Target, a bifunctional nuclease family protein from a Thermoproteota archaeon (possibly one domain of it): MSEFVKTRVAGLMALETPLGPSPVVLLEDDKERILLIVIGRAEASSIAVALEGRESEVPLSHDVFLDAMKKFGITLREARIYGIEGQRFLAKLILESSAGTREIEARPSDSIALALRAEVPITVSEDVMEQASFSKSELLGEEGAEEAE

Starting binder, a nanobody numbered sequentially along its chain: QVQLQESGGGLVQAGESLRLSCAASGGILSTYNNGWFRQAPGKEREFVASIRRSDGSTYAMDFVKGRFTISRDNSKNTLYLQMNSLKPEDTAVYYCAARRVRLVGGRLTFNDYWGQGTQVTVSS

The two are predicted to dock like this:
């Protein structure tokens, strides 16, 4: 099992696909590596709400889920993106209660949405970053080059 | 158009070495991140090793670290995988791959291309 690195949500962007644009969440580590994770539109909206700190009196599904966990004495400790299987990123939530530590498989999008709300780390295994990340300079350099043309 | 073609596979005995080659379209090694993947019968394709276009740094998974070395020769447009101390569990079809992300008009474009694969069989 490789080491895990801490990341932050660097942004949300659209990825061009044959079926139209799809949301992508960008996770950045302290080496300026960017992991791109294609996510659903509802999950992107939930992540955007958390990032922007938008005020809503109506709780979203991720808010309700955390509240339910809290009422049963369960604390989210960490969201981990720990592997790649085929073309899917694998994630889990690290949960703690009086029964000890438990892990639950979850989509990366939901894991990120929950971690942002709980203000806990979003981590990615070194193996995943090495397999699937891109350097930030690659993304920025290519955007600049295309604008010059 | 990205084109990738693997070669160099074959049947070897445990402990022996093979060198795989991946002939790439011109410019691929300098424009794309490149890597090797493998797929054993009945298993999902798994990552083996990669080399980054940005700085040429390499990475290999722990199950092959110290035994497999990825390298490239930009002048020949060829990616290599040197496989030493082969074990029966290394038996698989090996694929080379090229991956790139671009910002185009404020949106991301992701390209993910694969070769046809080359069979490596390691007898015990």
């Amino acid at each position: 099992m490789s080491e895990f690195v801490k990341t932050r949500v660097a942004g949300l962007m659209a990825l061009e696909t044959p079926l139209g644009p799809s949301p992508v969440v960008l996770l950045e580590d302290d080496k300026e590596r960017i992991l791109l994770i294609v996510i659903g539109r509802a999950e992107a909206s939930s992540i955007a709400v958390a990032l922007e700190g938008r005020e809503s009196e109506v709780p979203l599904s991720h808010d309700v889920f955390l509240d339910a966990m809290k009422k049963f004495g369960i604390t989210l400790r960490e969201a981990r993106i720990y592997g790649i299987e085929g073309q899917r990123f694998l994630a889990k939530l690290i949960l703690e209660s009086s029964a000890g530590t438990r892990e639950i498989e979850a989509r990366p999008s939901d894991s990120i949405a929950l971690a942002l709300r709980a203000e806990v780390p979003i981590t990615v295994s070194e193996d995943v970053m090495e397999q699937a990340s891109f350097s930030k300079s690659e993304l920025l350099g290519e955007e600049g080059a295309e604008e010059a043309e | 158009q990205v084109q990738l073609q693997e070669s160099g596979g074959g049947l070897v005995q445990a402990g022996e070495s093979l060198r795989l080659s991946c002939a790439a379209s011109g410019g691929i090694l300098s424009t794309y991140n490149n890597g090797w993947f493998r797929q054993a019968p009945g298993k999902e394709r798994e990552f083996v090793a990669s080399i980054r276009r940005s700085d040429g740094s390499t990475y290999a998974m722990d199950f092959v670290k110290g035994r497999f070395t990825i390298s490239r020769d930009n002048s020949k447009n060829t990616l290599y995988l040197q496989m030493n101390s082969l074990k029966p569990e290394d038996t698989a079809v090996y694929y080379c791959a090229a991956r790139r992300v671009r910002l185009v008009g404020g949106r991301l474009t992701f390209n993910d291309y694969w070769g046809q694969g080359t069979q490596v069989t390691v007898s015990s």

The site combines a target strand running from Met13 to Glu16, nonpolar residues such as Leu36, Phe134 and Leu139, and an acidic, partly helical stretch from Glu126 to Glu138. The binder's CDR3 meets the strand and the nonpolar patch, while CDR2 faces the acidic stretch. All structures and binding effects described here are computed, and none has been measured. Each variant is compared with the parent, meaning the best design up to that point.

## Variant 1: position 52

Upon Arg52→Trp in CDR2, the complex is predicted to form far less readily. In the parent, Arg52 hydrogen-bonds to target Ser133 and the backbone of Met129, despite lying near the target's positive Arg33. The variant yields no reliable binding geometry, perhaps because a rigid indole cannot reproduce those bonds.

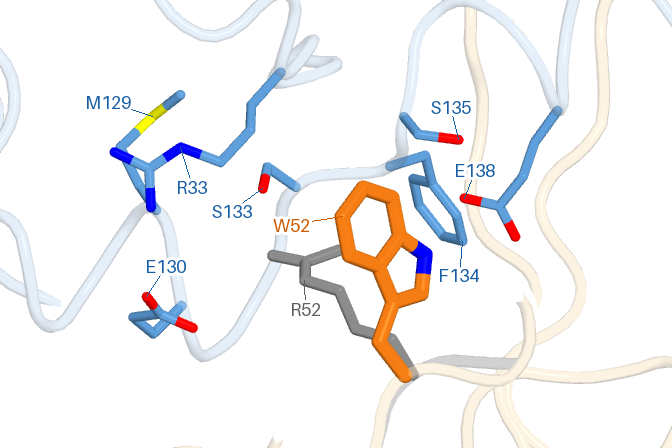
Arg52→Trp laid onto the parent's pose near target Arg33, Met129 and Ser133, with the old side chain gray, the new one orange and target residues blue. Each close-up shows one of several predicted models, with close polar atoms joined by dashes; the text counts only contacts that most of the models share.

## Variant 2: four CDR3 positions

For binding, the combination of Arg99→Tyr, Arg102→Thr, Leu103→Ile and Leu108→Asp is predicted to be severely detrimental. The variant cannot be placed with confidence. The parent's Arg99 bonds to the backbone of target Gln131, and its Leu108 nestles among target Met13, Leu15, Val24, Leu36 and Leu139. Burying a carboxylate there should be costly, though the four effects cannot be separated.

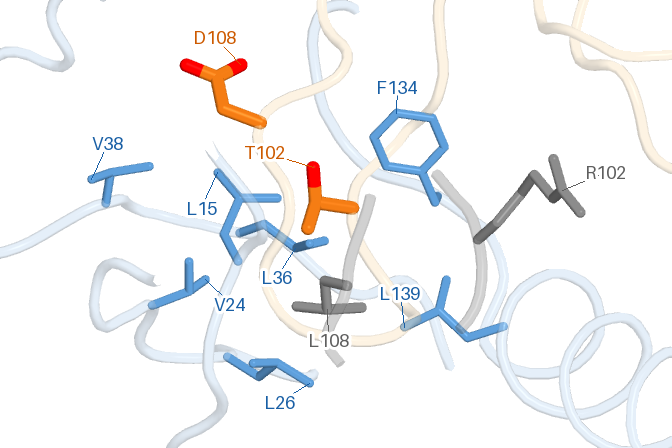
Leu108→Asp and Arg102→Thr laid onto the parent's pose, with target Leu15, Val24, Leu36 and Leu139.

## Variant 3: position 59

Given Tyr59→Asp in CDR2, the binder is expected to bind far worse. Tyr59 lies against target Asp127 and Glu130 and hydrogen-bonds to Asp127. Aspartate removes the ring and brings negative charge toward two carboxylates, which may explain why no dependable pose emerges.

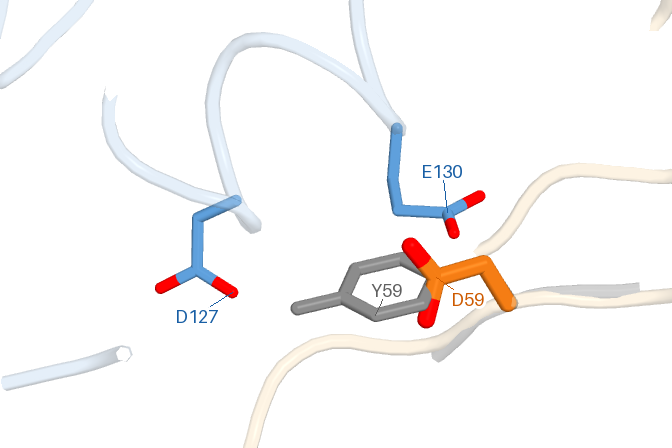
Tyr59→Asp laid onto the parent's pose beside target Asp127 and Glu130.

## Variant 4: CDR2 and CDR3

Owing to Arg52→His, Ser54→Asn, Leu103→Ile and Leu108→Thr, the modelled complex weakens sharply. Its arrangement is left uncertain. Histidine lacks the reach of Arg52, and threonine offers less nonpolar surface than Leu108 to the pocket around target Leu15. Either could matter, but neither is isolated here.

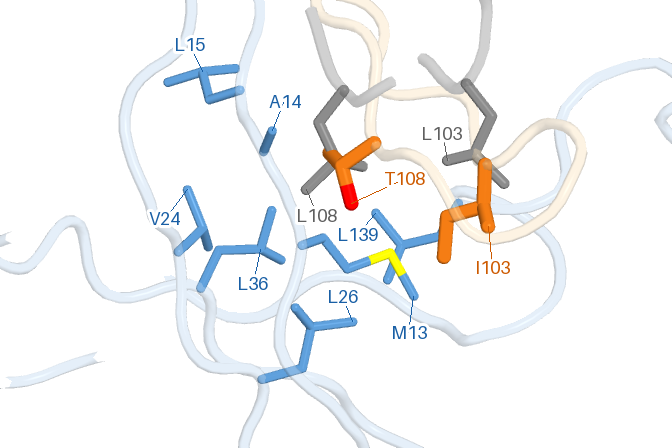
Leu108→Thr and Leu103→Ile with target Met13, Leu15, Val24 and Leu139.

## Variant 5: position 59

Once Tyr59→Val is made, the binder is expected to grip far more loosely than the parent. Again there is no trustworthy pose. Valine is uncharged, so repulsion cannot account for both results at this position. The shared loss is tyrosine's broad ring and its hydrogen bond to target Asp127.

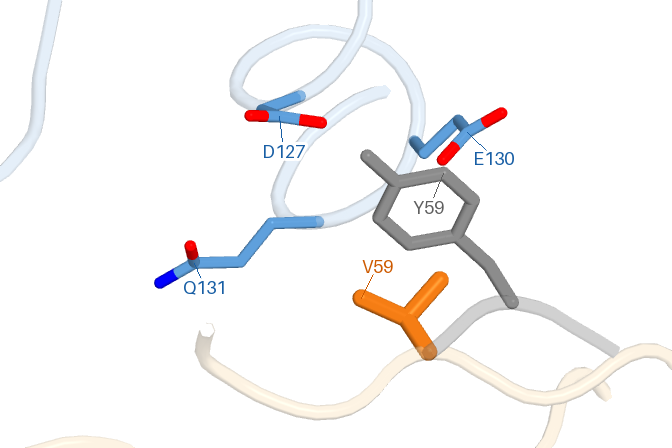
Tyr59→Val beside target Asp127, Glu130 and Gln131.

## Variant 6: position 109

The Thr109→His variant, changed in CDR3, is judged a better binder in the prediction. Thr109 only grazes target Leu15 and Glu16, whereas histidine rests against Glu16. A larger polar ring plausibly suits that acidic neighbor, even though binder Arg107 stops packing on Glu16 and Leu108 loses target Leu36. This variant becomes the parent.

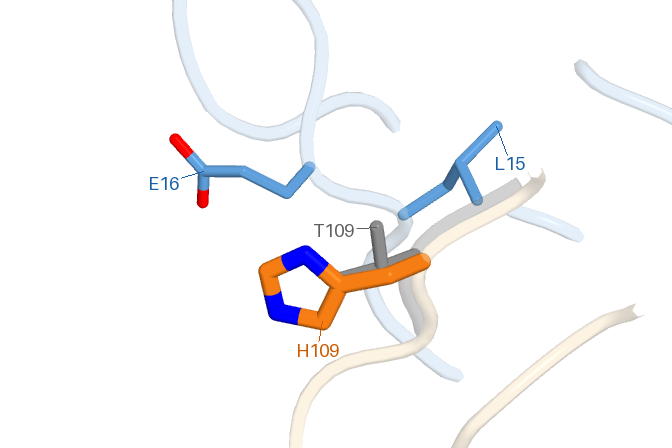
Thr109→His next to target Leu15 and Glu16.

## Variant 7: position 52

Upon Arg52→Ser, the complex is computed to form less readily. In this parent, Arg52 adds a salt bridge with target Glu130 to its hydrogen bonds. Serine makes no lasting contact and the binder shifts, suggesting that arginine's reach helps hold it in position.

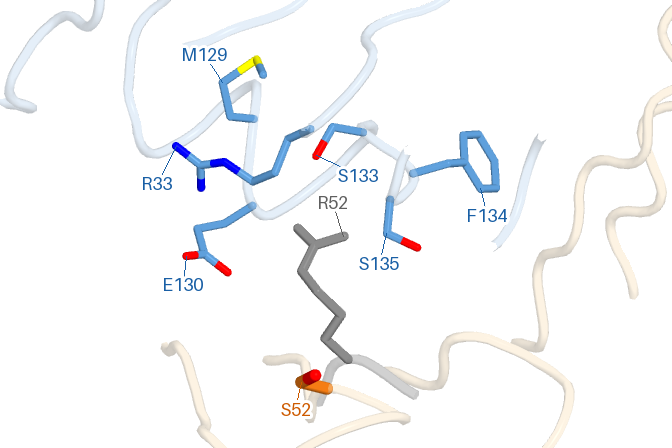
Arg52→Ser with target Arg33, Met129, Glu130 and Ser133.

## Variant 8: CDR2 and CDR3

Together, Ser54→Gly, Arg107→Gly, Leu108→Tyr and Phe110→His are predicted to be highly detrimental to binding. No convincing pose remains. Glycine cannot keep Arg107's salt bridge to target Glu16, tyrosine may crowd the pocket Leu108 occupies, and histidine puts polarity against target Phe134. The cause could be any of the four substitutions.

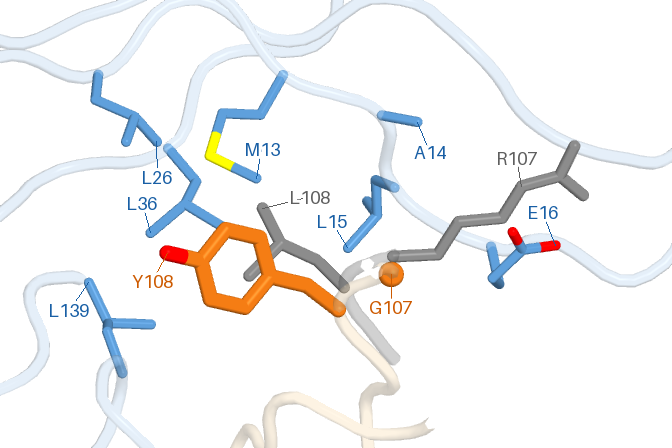
Leu108→Tyr and Arg107→Gly with target Met13 through Glu16, Leu36 and Leu139.

## Variant 9: position 110

If the binder is given Phe110→Val in CDR3, it is predicted to bind better. Phenylalanine packs only against target Phe134, while the smaller valine touches both Phe134 and Leu15. The loop may settle more comfortably, since binder Leu108 regains target Leu36 and Arg99 bonds to the backbone of target Ala132. Although binder Arg53 loses its salt bridges to target Glu138 and Glu142, Val110 is carried forward.

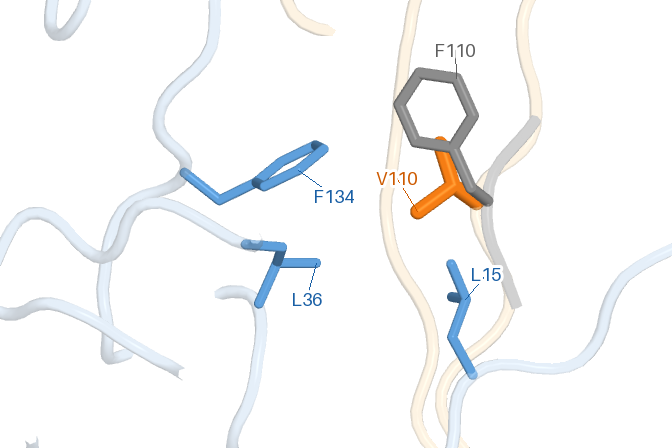
Phe110→Val among target Leu15, Leu36 and Phe134.

## Variant 10: all three CDRs

With Asn33→Ser, Arg53→Glu, Arg102→Pro and Leu103→Phe, the predicted complex weakens greatly. Ser33 keeps the hydrogen bond to target Glu138, and Phe103 packs against target Met13. However, Glu53 puts like charge beside Glu138, and Pro102 gives up a salt bridge with target Glu147. Stripping positive charge from an acidic interface is a plausible cause, though not an isolated one.

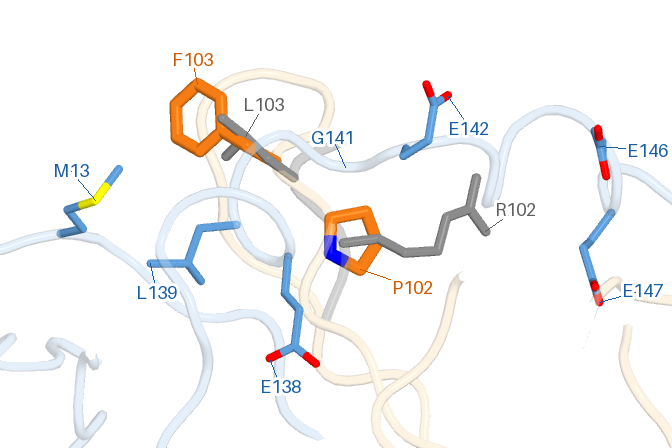
Leu103→Phe and Arg102→Pro with target Met13, Leu139 and Glu147.

## Variant 11: position 52

Once Arg52→Trp is made in the current parent, the modelled grip is looser. This time tryptophan has a defined position, against target Arg33, Phe134 and Ser135, with a hydrogen bond to Glu130. That apparently does not replace arginine's salt bridge to Glu130 and its bonds to Met129 and Ser133.

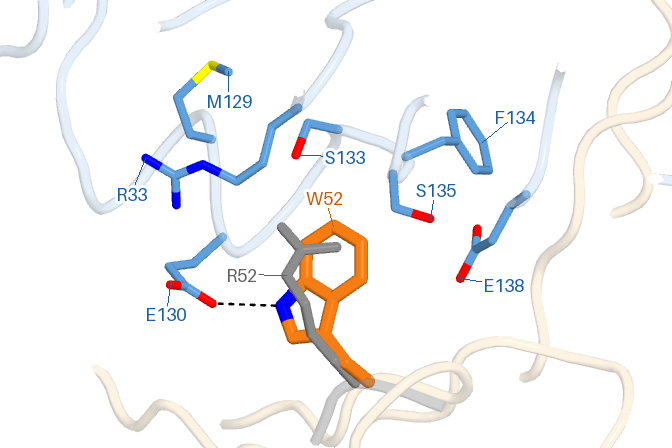
Arg52→Trp among target Arg33, Glu130, Phe134 and Ser135.

## Variant 12: position 103

Set against the parent, the Leu103→Ile variant is predicted to bind worse. Isoleucine packs against target Met13 and Leu139, which leucine merely brushes. Elsewhere in CDR3 some contacts appear, while Leu108 loses target Leu139 and Arg99 loses its bond to target Ala132. The β-branched side chain may disturb the loop, but the contacts do not settle this.

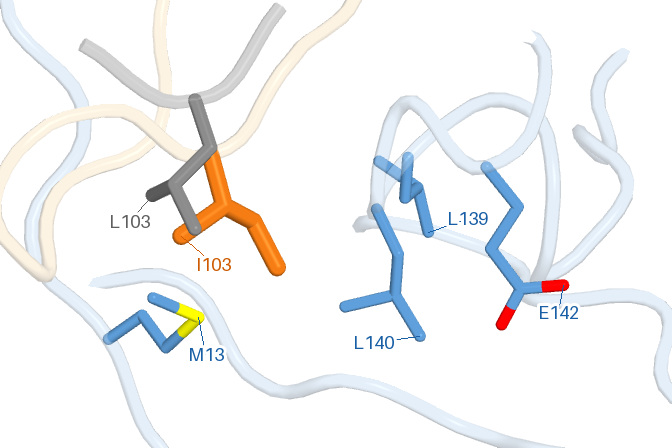
Leu103→Ile near target Met13 and Leu139.

## Variant 13: position 107

Upon Arg107→Ile in CDR3, the complex is expected to form about as readily. Arginine makes a salt bridge with target Glu16 and touches Pro21, whereas isoleucine lies along Ala14, Leu15, Glu16 and Pro21. Broader packing seems to offset the lost ion pair. The parent stays unchanged.

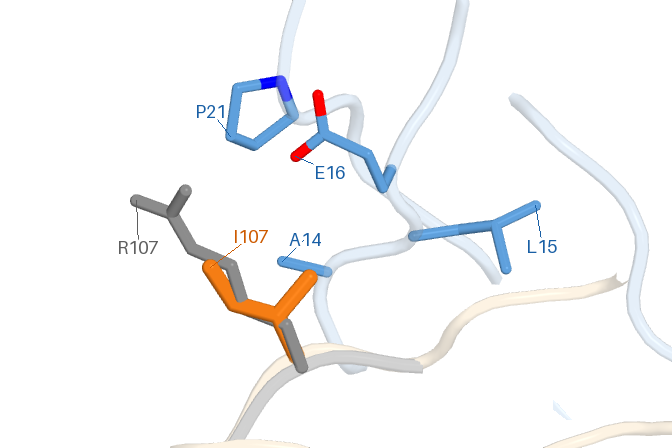
Arg107→Ile along target Ala14, Leu15, Glu16 and Pro21.

## Variant 14: CDR2 and CDR3

For binding, the set Ser54→Asp, Gly105→Asn, Arg107→Ile and Asp112→Phe is predicted to be beneficial. Asp54 gains a hydrogen bond to target Ser135 where serine had no steady partner, and Ile107 packs along the strand as before. Asn105 and Phe112 make no persistent target contact. Since Ile107 alone is neutral, the gain presumably involves the others, but none can be singled out. All four pass into the new parent.

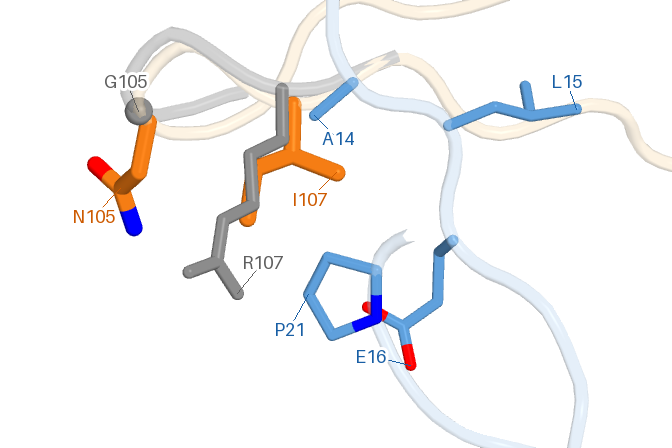
Arg107→Ile and Gly105→Asn, with target Ala14 through Glu16 and Pro21.

## Variant 15: all three CDRs

Given Asn33→His, Asp54→Asn, Arg100→Asp and Ile107→Arg, the binder is expected to bind much worse. His33 keeps the bond to target Glu138, and Arg107 restores the salt bridge to target Glu16. Meanwhile, Asn54 drops the bond to target Ser135, and Asp100 reverses a charge near target Glu138 and Glu147. Those two are reasonable suspects, although neither is tested alone.

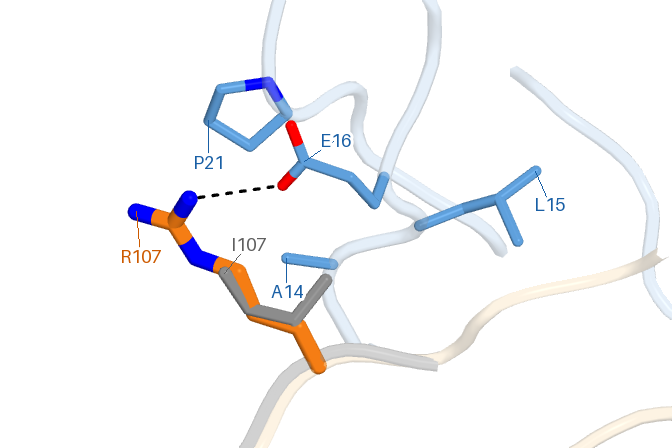
Ile107→Arg beside target Glu16 and Pro21.

## Variant 16: position 106

With Gly106→Arg in CDR3, the modelled complex holds about as well as before. Glycine skims target Met13, and arginine only skims Met13 and Ala14, so the new charge appears to find no partner. The substitution is not kept.

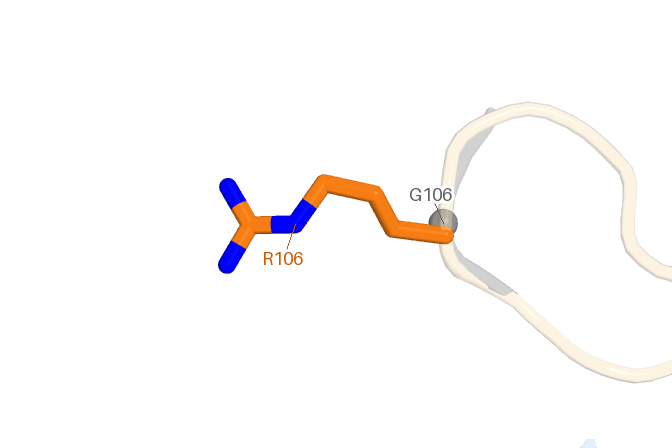
Gly106→Arg, with no target residue close enough to be drawn.

## Variant 17: CDR2 and CDR3

Once Tyr59→Arg, Leu103→Ile, Ile107→Glu and Tyr113→Ser are made, the binder is predicted to grip far more loosely. No pose can be assigned with confidence. The variant loses Tyr59's ring against target Glu126, Asp127 and Glu130, places Glu107 near target Glu16, and repeats the unfavorable Ile103. Their separate contributions are unknown.

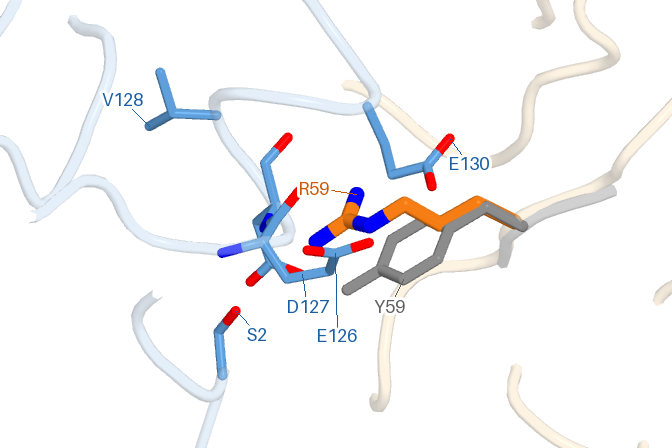
Tyr59→Arg laid onto the parent's pose near target Glu126, Asp127 and Glu130.

## The resulting design

Variant 14 is the best overall, with a confidently modelled interface and far better predicted binding than the start. It carries Ser54→Asp, Gly105→Asn, Arg107→Ile, Thr109→His, Phe110→Val and Asp112→Phe.

Final sequence: QVQLQESGGGLVQAGESLRLSCAASGGILSTYNNGWFRQAPGKEREFVASIRRDDGSTYAMDFVKGRFTISRDNSKNTLYLQMNSLKPEDTAVYYCAARRVRLVNGILHVNFYWGQGTQVTVSS

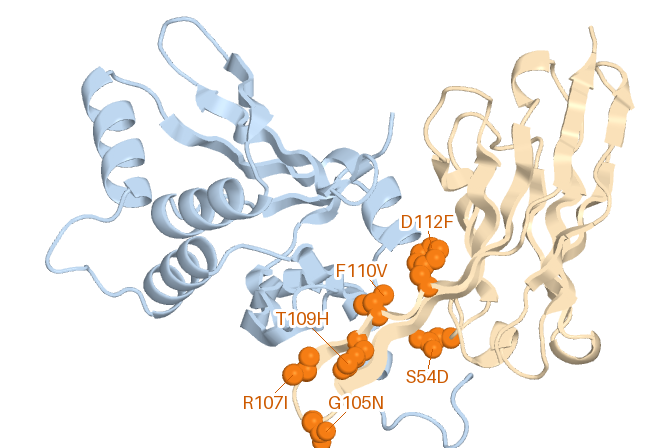
The whole final complex, with the target pale blue, the binder pale orange and side chains that differ from the start as orange spheres.

The predictions favor a CDR3 that pairs with the target strand and fills the adjacent nonpolar patch. Binder Leu108 does both, bonding backbone to backbone with target Ala14 and Glu16, although its replacements are only tested in combinations. Compact valine suits binder position 110 near target Phe134, and histidine suits 109 beside target Glu16. Position 107 accepts isoleucine or arginine, while 103 prefers leucine to isoleucine.

Along the acidic stretch, the models favor binder Tyr59 against target Asp127 and Glu130. They also prefer Arg52 to tryptophan or serine, even though its polar bonds do not persist in the final model. Binder Arg99 bonds to the target backbone from Gln131 to Ser133, and Asn33 and Asp54 bond to target Glu138 and Ser135. The predictions argue against shrinking Tyr59 and, more tentatively, against putting polar or bulky groups at 108 or adding acidic residues next to the target's carboxylates.